# Editing a minibinder against cyclic pyranopterin monophosphate synthase

The target was cyclic pyranopterin monophosphate synthase from Clostridium perfringens.

Target sequence: MDNKLTHFDNKGNAVMVDVSNKNETERIAIATGTVKASSETIELIKSDQIGKGDVLGVARVAGIMAMKNTSNLIPMCHPVMITGSSIDFEIDSEKNEIRITATSKVVHKTGVEMEALTGVSIAALTIYDMCKAVDKRMVIGDIHLVKKLGGKSGEFNF

Starting binder sequence: GRTLAEIERDYWREMQVLGYLLQQTAQRKMRLDRDADEYGPGSPAAREDYRALAEINRDMYAVLERIMALEAEYARVAAQ

Modelled complex:
Amino acid sequence: MDNKLTHFDNKGNAVMVDVSNKNETERIAIATGTVKASSETIELIKSDQIGKGDVLGVARVAGIMAMKNTSNLIPMCHPVMITGSSIDFEIDSEKNEIRITATSKVVHKTGVEMEALTGVSIAALTIYDMCKAVDKRMVIGDIHLVKKLGGKSGEFNF
Amino acid sequence: GRTLAEIERDYWREMQVLGYLLQQTAQRKMRLDRDADEYGPGSPAAREDYRALAEINRDMYAVLERIMALEAEYARVAAQ
């Protein structure tokens, strides 16, 4: 089943897809995104200077929390208990860019692509929020699914 | 050991704690923004606010570790 399974009832209300007939399998999704910032902002984040604090640490926590709460943010997502979640950062000082990678894993009847994407998005927004006092020109971008494993639709690689 | 229902209950209880800590983060971030605007981002006031945010972040990591332990337990019990 590789199509969206969203339905509307006879009153026009959106309803969650019934997945009771799908087998539970291990499902993994990996998403990525970037925050571009000034070289000064990148150096402040790298140095973990007292004035900026642990920006990436806070962003990691916020992103992981968002991954676990995705059903409350994305209306058609099933509530699931994710059994693996991580967010990693890579700072590229030559590009003045932070790459965010979120990995979501579950044993469930549905995939976890939206959880990974939500984690990246909120981590990026948290970096933005914490640094906006000194850099209002940051750009969040390049948010996309990198890889999907498991389920009947099979493997996806970007 | 705990049942799946008990694990799930404890998981969502810990998620509630994490939500509370996020509220504390948001409140302290507002103070940081005010202090950074008024006194400068490198000022003693802003640095203290940032230090306080780091303490809340440590608490959030501790909660996340408990949540991950519950997730691992859930996976083990569900596999039985």

Binding was never measured, and every structure and outcome described here is a computed prediction.

## 1. Variant L70I

L70I probably made predicted binding weaker than in the starting design, which served as the reference until a variant improved on it. Binder L70, in helix 2, had only grazed target M81, and with isoleucine the binder could not be placed reliably. So slight a contact explained little, although a β-branched side chain may have suited the helix less well.

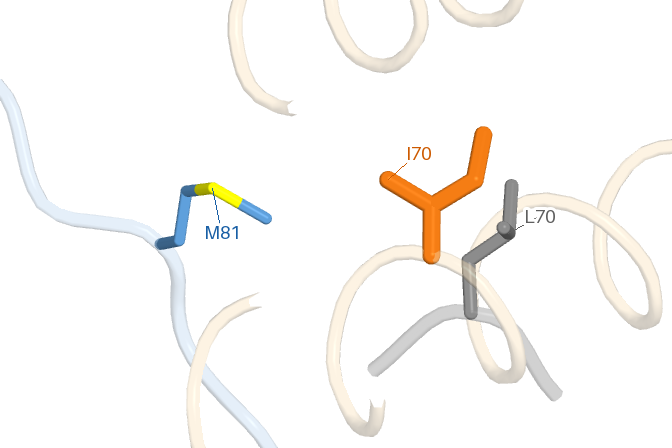
L70I beside target M81, with the old side chain in gray, the new one in orange and the target in blue. Here and below, any dashes link polar atoms that lie close in one sampled model; a bond that most other predictions lack is treated as absent in the text.

## 2. Variant G19F

G19F was unfavorable for predicted binding and was dropped. Binder G19, in helix 1, had lain just within reach of target M65, and the variant gave no dependable complex. The helix may have approached the target too closely there to admit an aromatic ring.

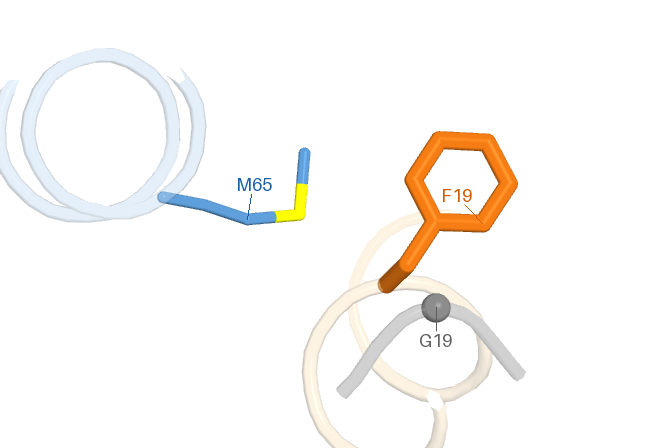
G19F beside target M65.

## 3. Variant N57W

With N57W, predicted binding went down, and the reference stood. Binder N57, in helix 2, had brushed target D54, G57 and V58, whereas tryptophan left the binding mode uncertain. The indole was plausibly too bulky for this stretch of the target.

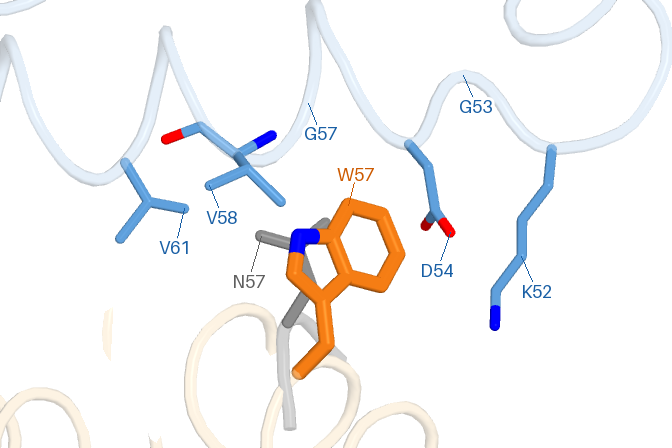
N57W among target D54, G57, V58 and their neighbors.

## 4. Variant L64E

L64E probably made modelled binding weaker and was not kept. Binder L64, in helix 2, had lightly touched target V61, I64 and K68, and the variant had no well-defined placement. The cost of putting a carboxylate beside two aliphatic side chains may have outweighed any attraction to the lysine.

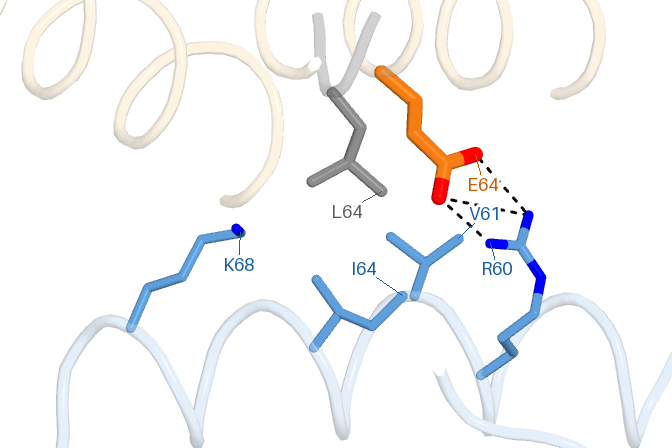
L64E near target R60, V61, I64 and K68.

## 5. Variant D33W+P41Y+Y74W

D33W+P41Y+Y74W was unfavorable for computed binding, and all three edits were discarded. Binder D33 in helix 1 and P41 in the loop had made no consistent target contact, while Y74 in helix 2 had rested against target M81. The variant yielded no reliable complex. A larger ring may have disturbed the methionine contact, but no edit was tested alone.

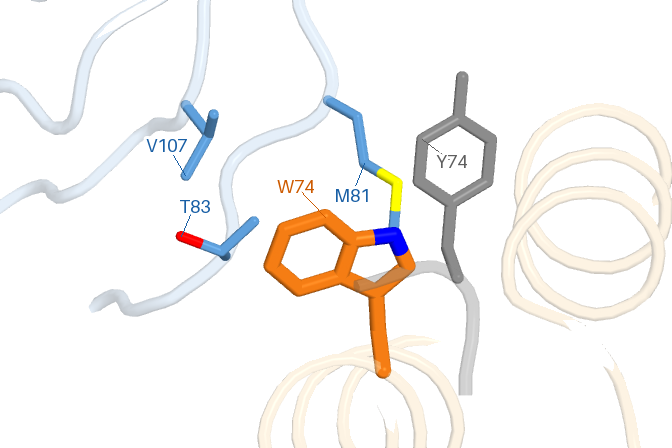
Y74W near target M81, T83 and V107.

## 6. Variant Y61K

With Y61K, predicted binding stayed roughly level, and the reference was retained. Binder Y61, in helix 2, had lain against target G57, R60 and V61, hydrogen bonding to R60 and the G57 backbone. Lysine instead formed a salt bridge with target D54.

The binder shifted, bringing its E8 to target K11 and G12, while binder L22, I67 and E71 lost contact with target M65, K68 and I82, respectively. The gains and losses apparently cancelled.

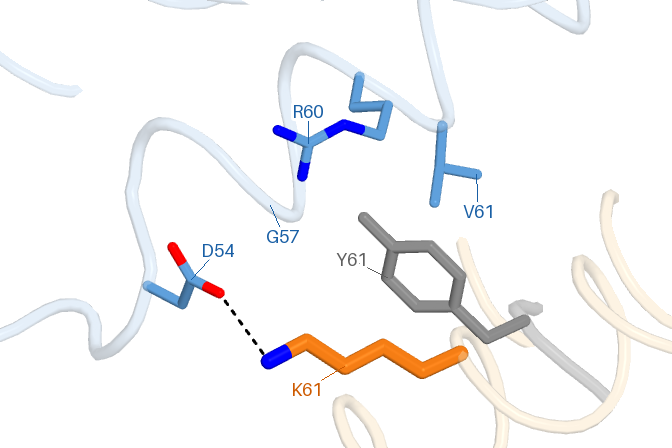
Y61K with target D54, G57, R60 and V61.

## 7. Variant M15S+M60L+I67W

M15S+M60L+I67W made little difference to predicted binding and was not adopted. In binder helix 1, serine gave up the contact of M15 with target K68 and only skimmed target M65. In helix 2, L60 preserved the contact with target V61, and W67 reached target M65 as well as K68.

The binder also moved, setting its K29 and D33 against target K52 and its L32 against target G51. These additions may have offset the smaller side chain at position 15.

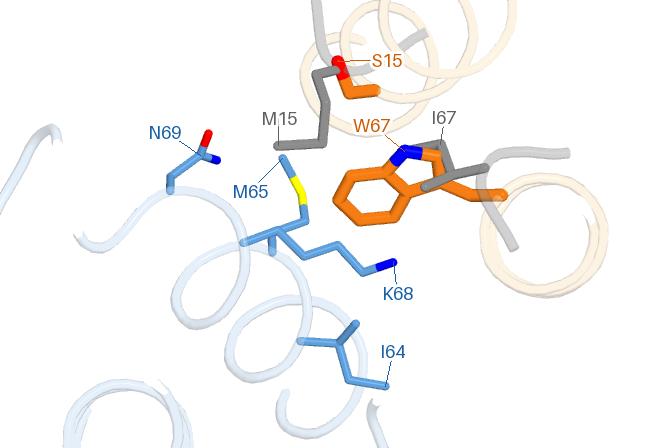
I67W and M15S around target I64, M65, K68 and N69.

## 8. Variant E71M

E71M was strongly unfavorable for predicted binding and was rejected. Binder E71, in helix 2, had formed a salt bridge with target K68 and leaned on target I82 and T83. With uncharged methionine, no trustworthy complex emerged, suggesting that the charge pair helped to anchor the binder.

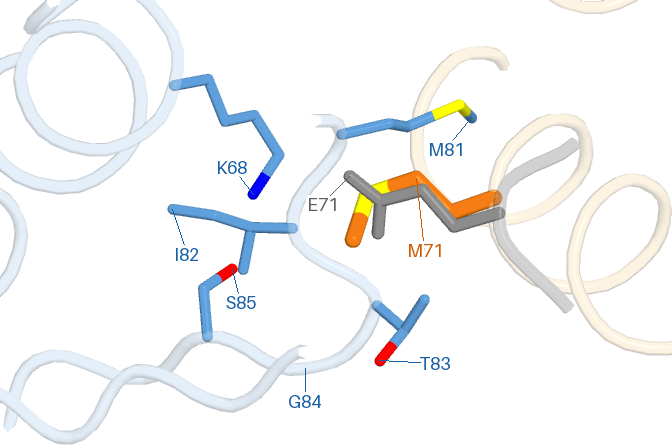
E71M with target K68 and the segment from M81 to S85.

## 9. Variant A75H

With A75H, predicted binding went up, and this variant became the reference. Binder A75, near the end of helix 2, had contacted only target T83. Histidine kept that contact, pressed against target M81 and hydrogen bonded to its backbone. As the binder resettled, its L53 met target G53 and its E71 left target T83. The gain plausibly came from a ring that offered both packing surface and a polar partner for the backbone.

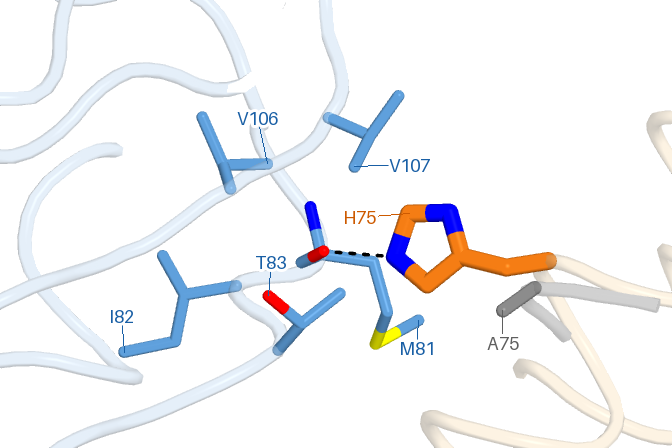
A75H near target M81, I82 and T83, with the old binder overlaid on the new pose.

## 10. Variant N57L

N57L probably made computed binding weaker, so the A75H reference stood. Binder N57 had only grazed target K52 and G53 in that design, whereas leucine sat against target G57 and V58. Binder T25 and Y50 gained contacts with target V58 and D54, respectively. However, binder K29 lost its salt bridge to target D48 and its contact with target M130, and binder L53 left target G53. Those losses may have outweighed the closer local fit.

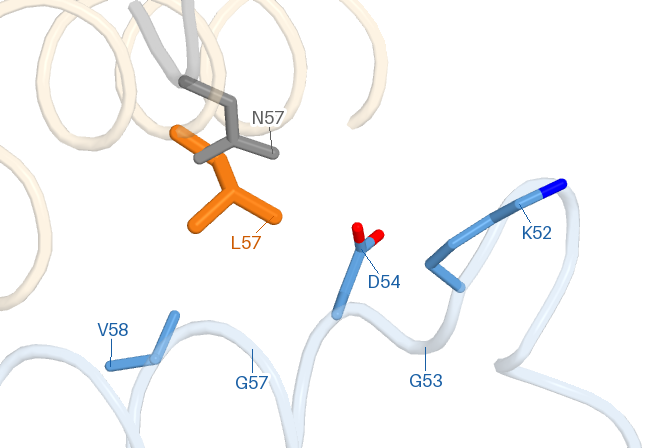
N57L with target K52, G53, D54, G57 and V58.

## 11. Variant Y11I

Y11I was highly unfavorable for modelled binding and was dropped. Binder Y11, in helix 1, had lain against target M81, and the variant could not be positioned with confidence. Aromatic rings pair well with methionine, and the shorter, branched isoleucine presumably could not reproduce that fit.

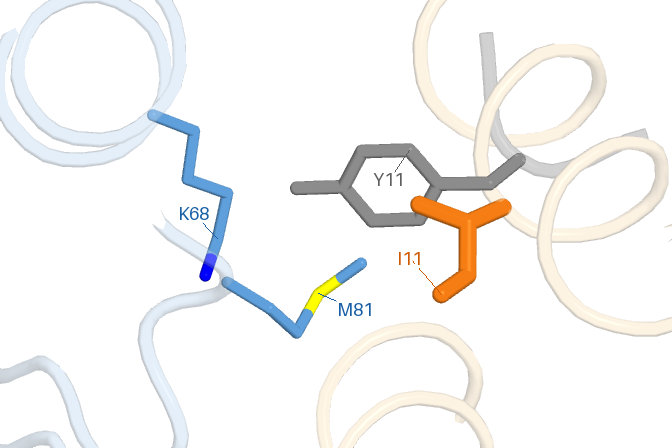
Y11I beside target K68 and M81.

## 12. Variant A54W

With A54W, predicted binding probably went down, and the edit was not retained. Binder A54, in helix 2, had marginally touched target K52, and tryptophan found no lasting target partner. Binder Y11, T25 and K29 gained contacts, but K29 lost its salt bridge to target D48, and binder L53 left target G53. These mixed changes did not clearly explain the result.

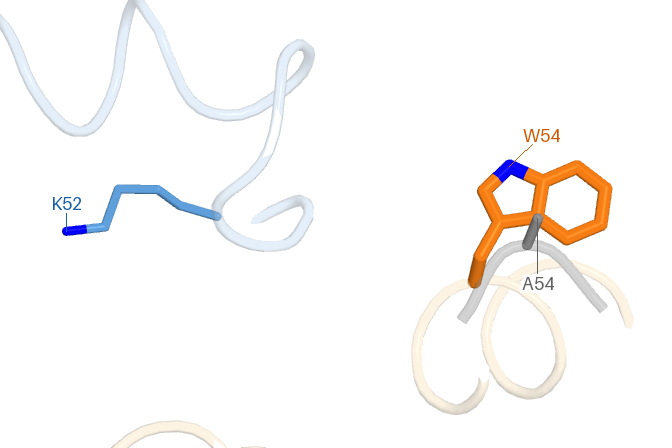
A54W near target K52.

## 13. Variant Y11F

Y11F made predicted binding stronger and joined A75H in the reference. Phenylalanine kept the contact with target M81 and added one with target K68. Binder E71 also packed against that lysine, although binder K29 lost its salt bridge to target D48. Taken with Y11I, this suggested that the site favored an aromatic ring and accommodated it better without the hydroxyl.

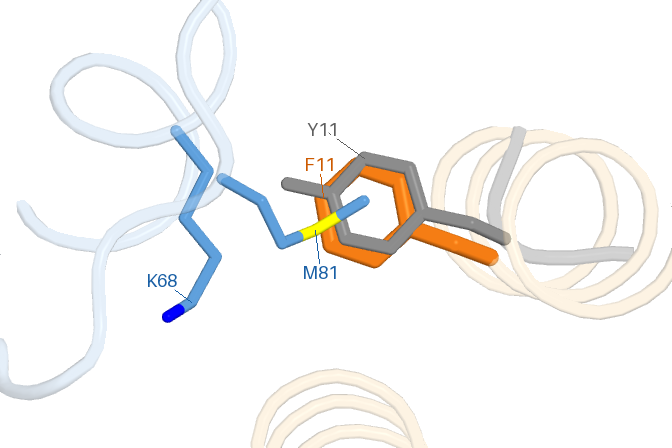
Y11F beside target K68 and M81.

## 14. Variant T25H+K29R+N57L

T25H+K29R+N57L was favorable for predicted binding, and all three edits entered the reference. In binder helix 1, H25 and R29 kept their predecessors' contacts with target V58 and M130, respectively. Binder N57 had lacked a stable partner in the preceding reference, whereas L57 lay against target D54 and V58. Elsewhere, binder M15 reached target N69, and binder Y61 gained packing and a hydrogen bond with target R60.

N57L alone had probably been detrimental in an earlier background, so its effect may have depended on the surrounding residues. The gain could not be assigned to any one edit.

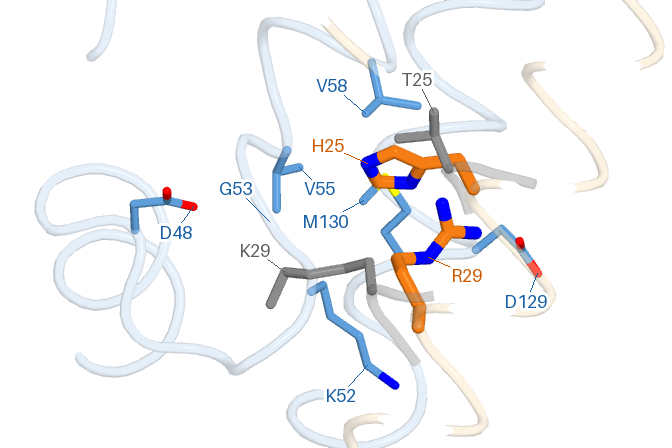
K29R and T25H with target V58, M130 and nearby residues.

## 15. Variant M68D

With M68D, computed binding went up slightly, and the edit was carried forward. Binder M68, in helix 2, had only skimmed target I64, K68 and S85, while aspartate formed a salt bridge with target K68. Binder Y61 lost its hydrogen bond to the target G57 backbone, and binder E71 lost its packing against target K68 but kept its salt bridge. These losses may have limited the benefit of the added charge pair.

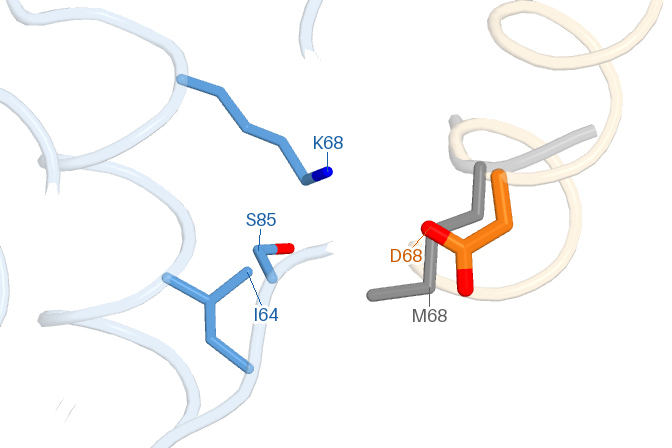
Binder edit M68D with target I64, K68 and S85.

## 16. Variant I67E

I67E made no appreciable difference to predicted binding, and the reference kept isoleucine. Binder I67 had rested against target K68, and glutamate replaced that contact with a salt bridge. Binder R29 also paired with target D129, and binder Y61 regained its hydrogen bond to the target G57 backbone. With binder D68 and E71 already engaging the lysine, another acid may have done no more than repay the lost packing.

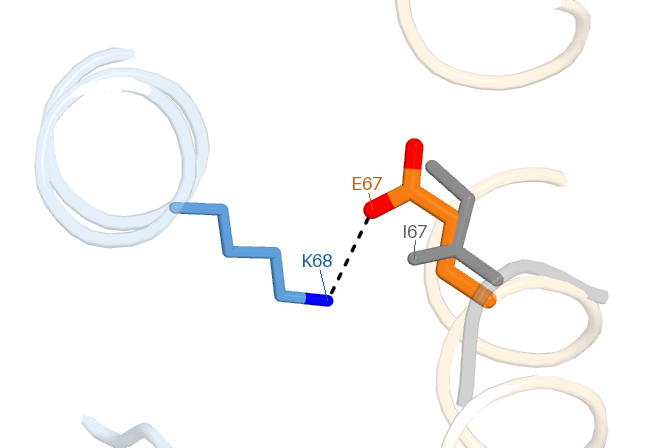
I67E beside target K68.

## 17. Variant H25F+L64Q+E71D

H25F+L64Q+E71D was strongly unfavorable for predicted binding and was rejected. Binder F25 contacted target M130, where histidine had met target V58. Binder Q64 only brushed target V61 and I64, against which leucine had packed, while the shorter D71 kept the salt bridge to target K68.

The binder shifted, and although its R29 and Y61 gained hydrogen bonds, its W12 and M15 left target N69 and its L22 left target V61. Poorer nonpolar packing was a plausible cause, consistent with L64E, but the edits were not separated.

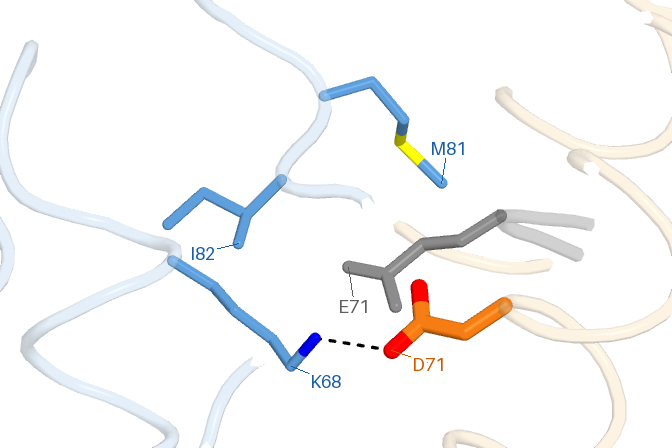
E71D with target K68, M81 and I82.

## Final design and what the predictions favored

The best design was variant 15, which carried Y11F+T25H+K29R+N57L+M68D+A75H and was predicted to bind far better than the start.

Final binder sequence: GRTLAEIERDFWREMQVLGYLLQQHAQRRMRLDRDADEYGPGSPAAREDYRALAEILRDMYAVLERIDALEAEYHRVAAQ

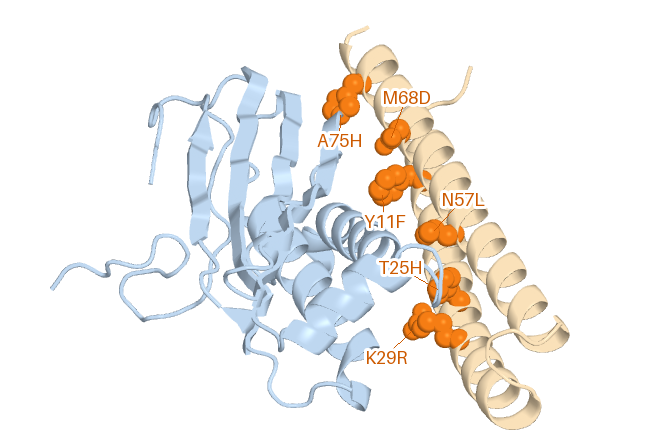
The final complex, with the target in pale blue, the binder in pale orange and the side chains that differ from the start as orange spheres.

The predictions favored acidic side chains facing target K68, chiefly binder E71, with a small gain from D68. Around target M81 they favored rings: binder F11, Y74 and H75, the last also hydrogen bonding to the target backbone.

Along the target helix bearing V58, V61, I64 and M65, the preferred binder face was largely nonpolar, comprising M15, L18, L22, L57, M60, Y61 and L64. Binder H25 and R29, favored as a set with L57, met target V58 and M130, while binder L32, D33 and L53 surrounded target K52.

The predictions argued against removing the charge at binder position 71 or the ring at 11, and against large aromatic residues at 19 and 57. With less certainty, they also disfavored glutamate at 64, isoleucine at 70 and tryptophan at 54. Trading existing contacts for a salt bridge at 61 or 67 brought no predicted gain.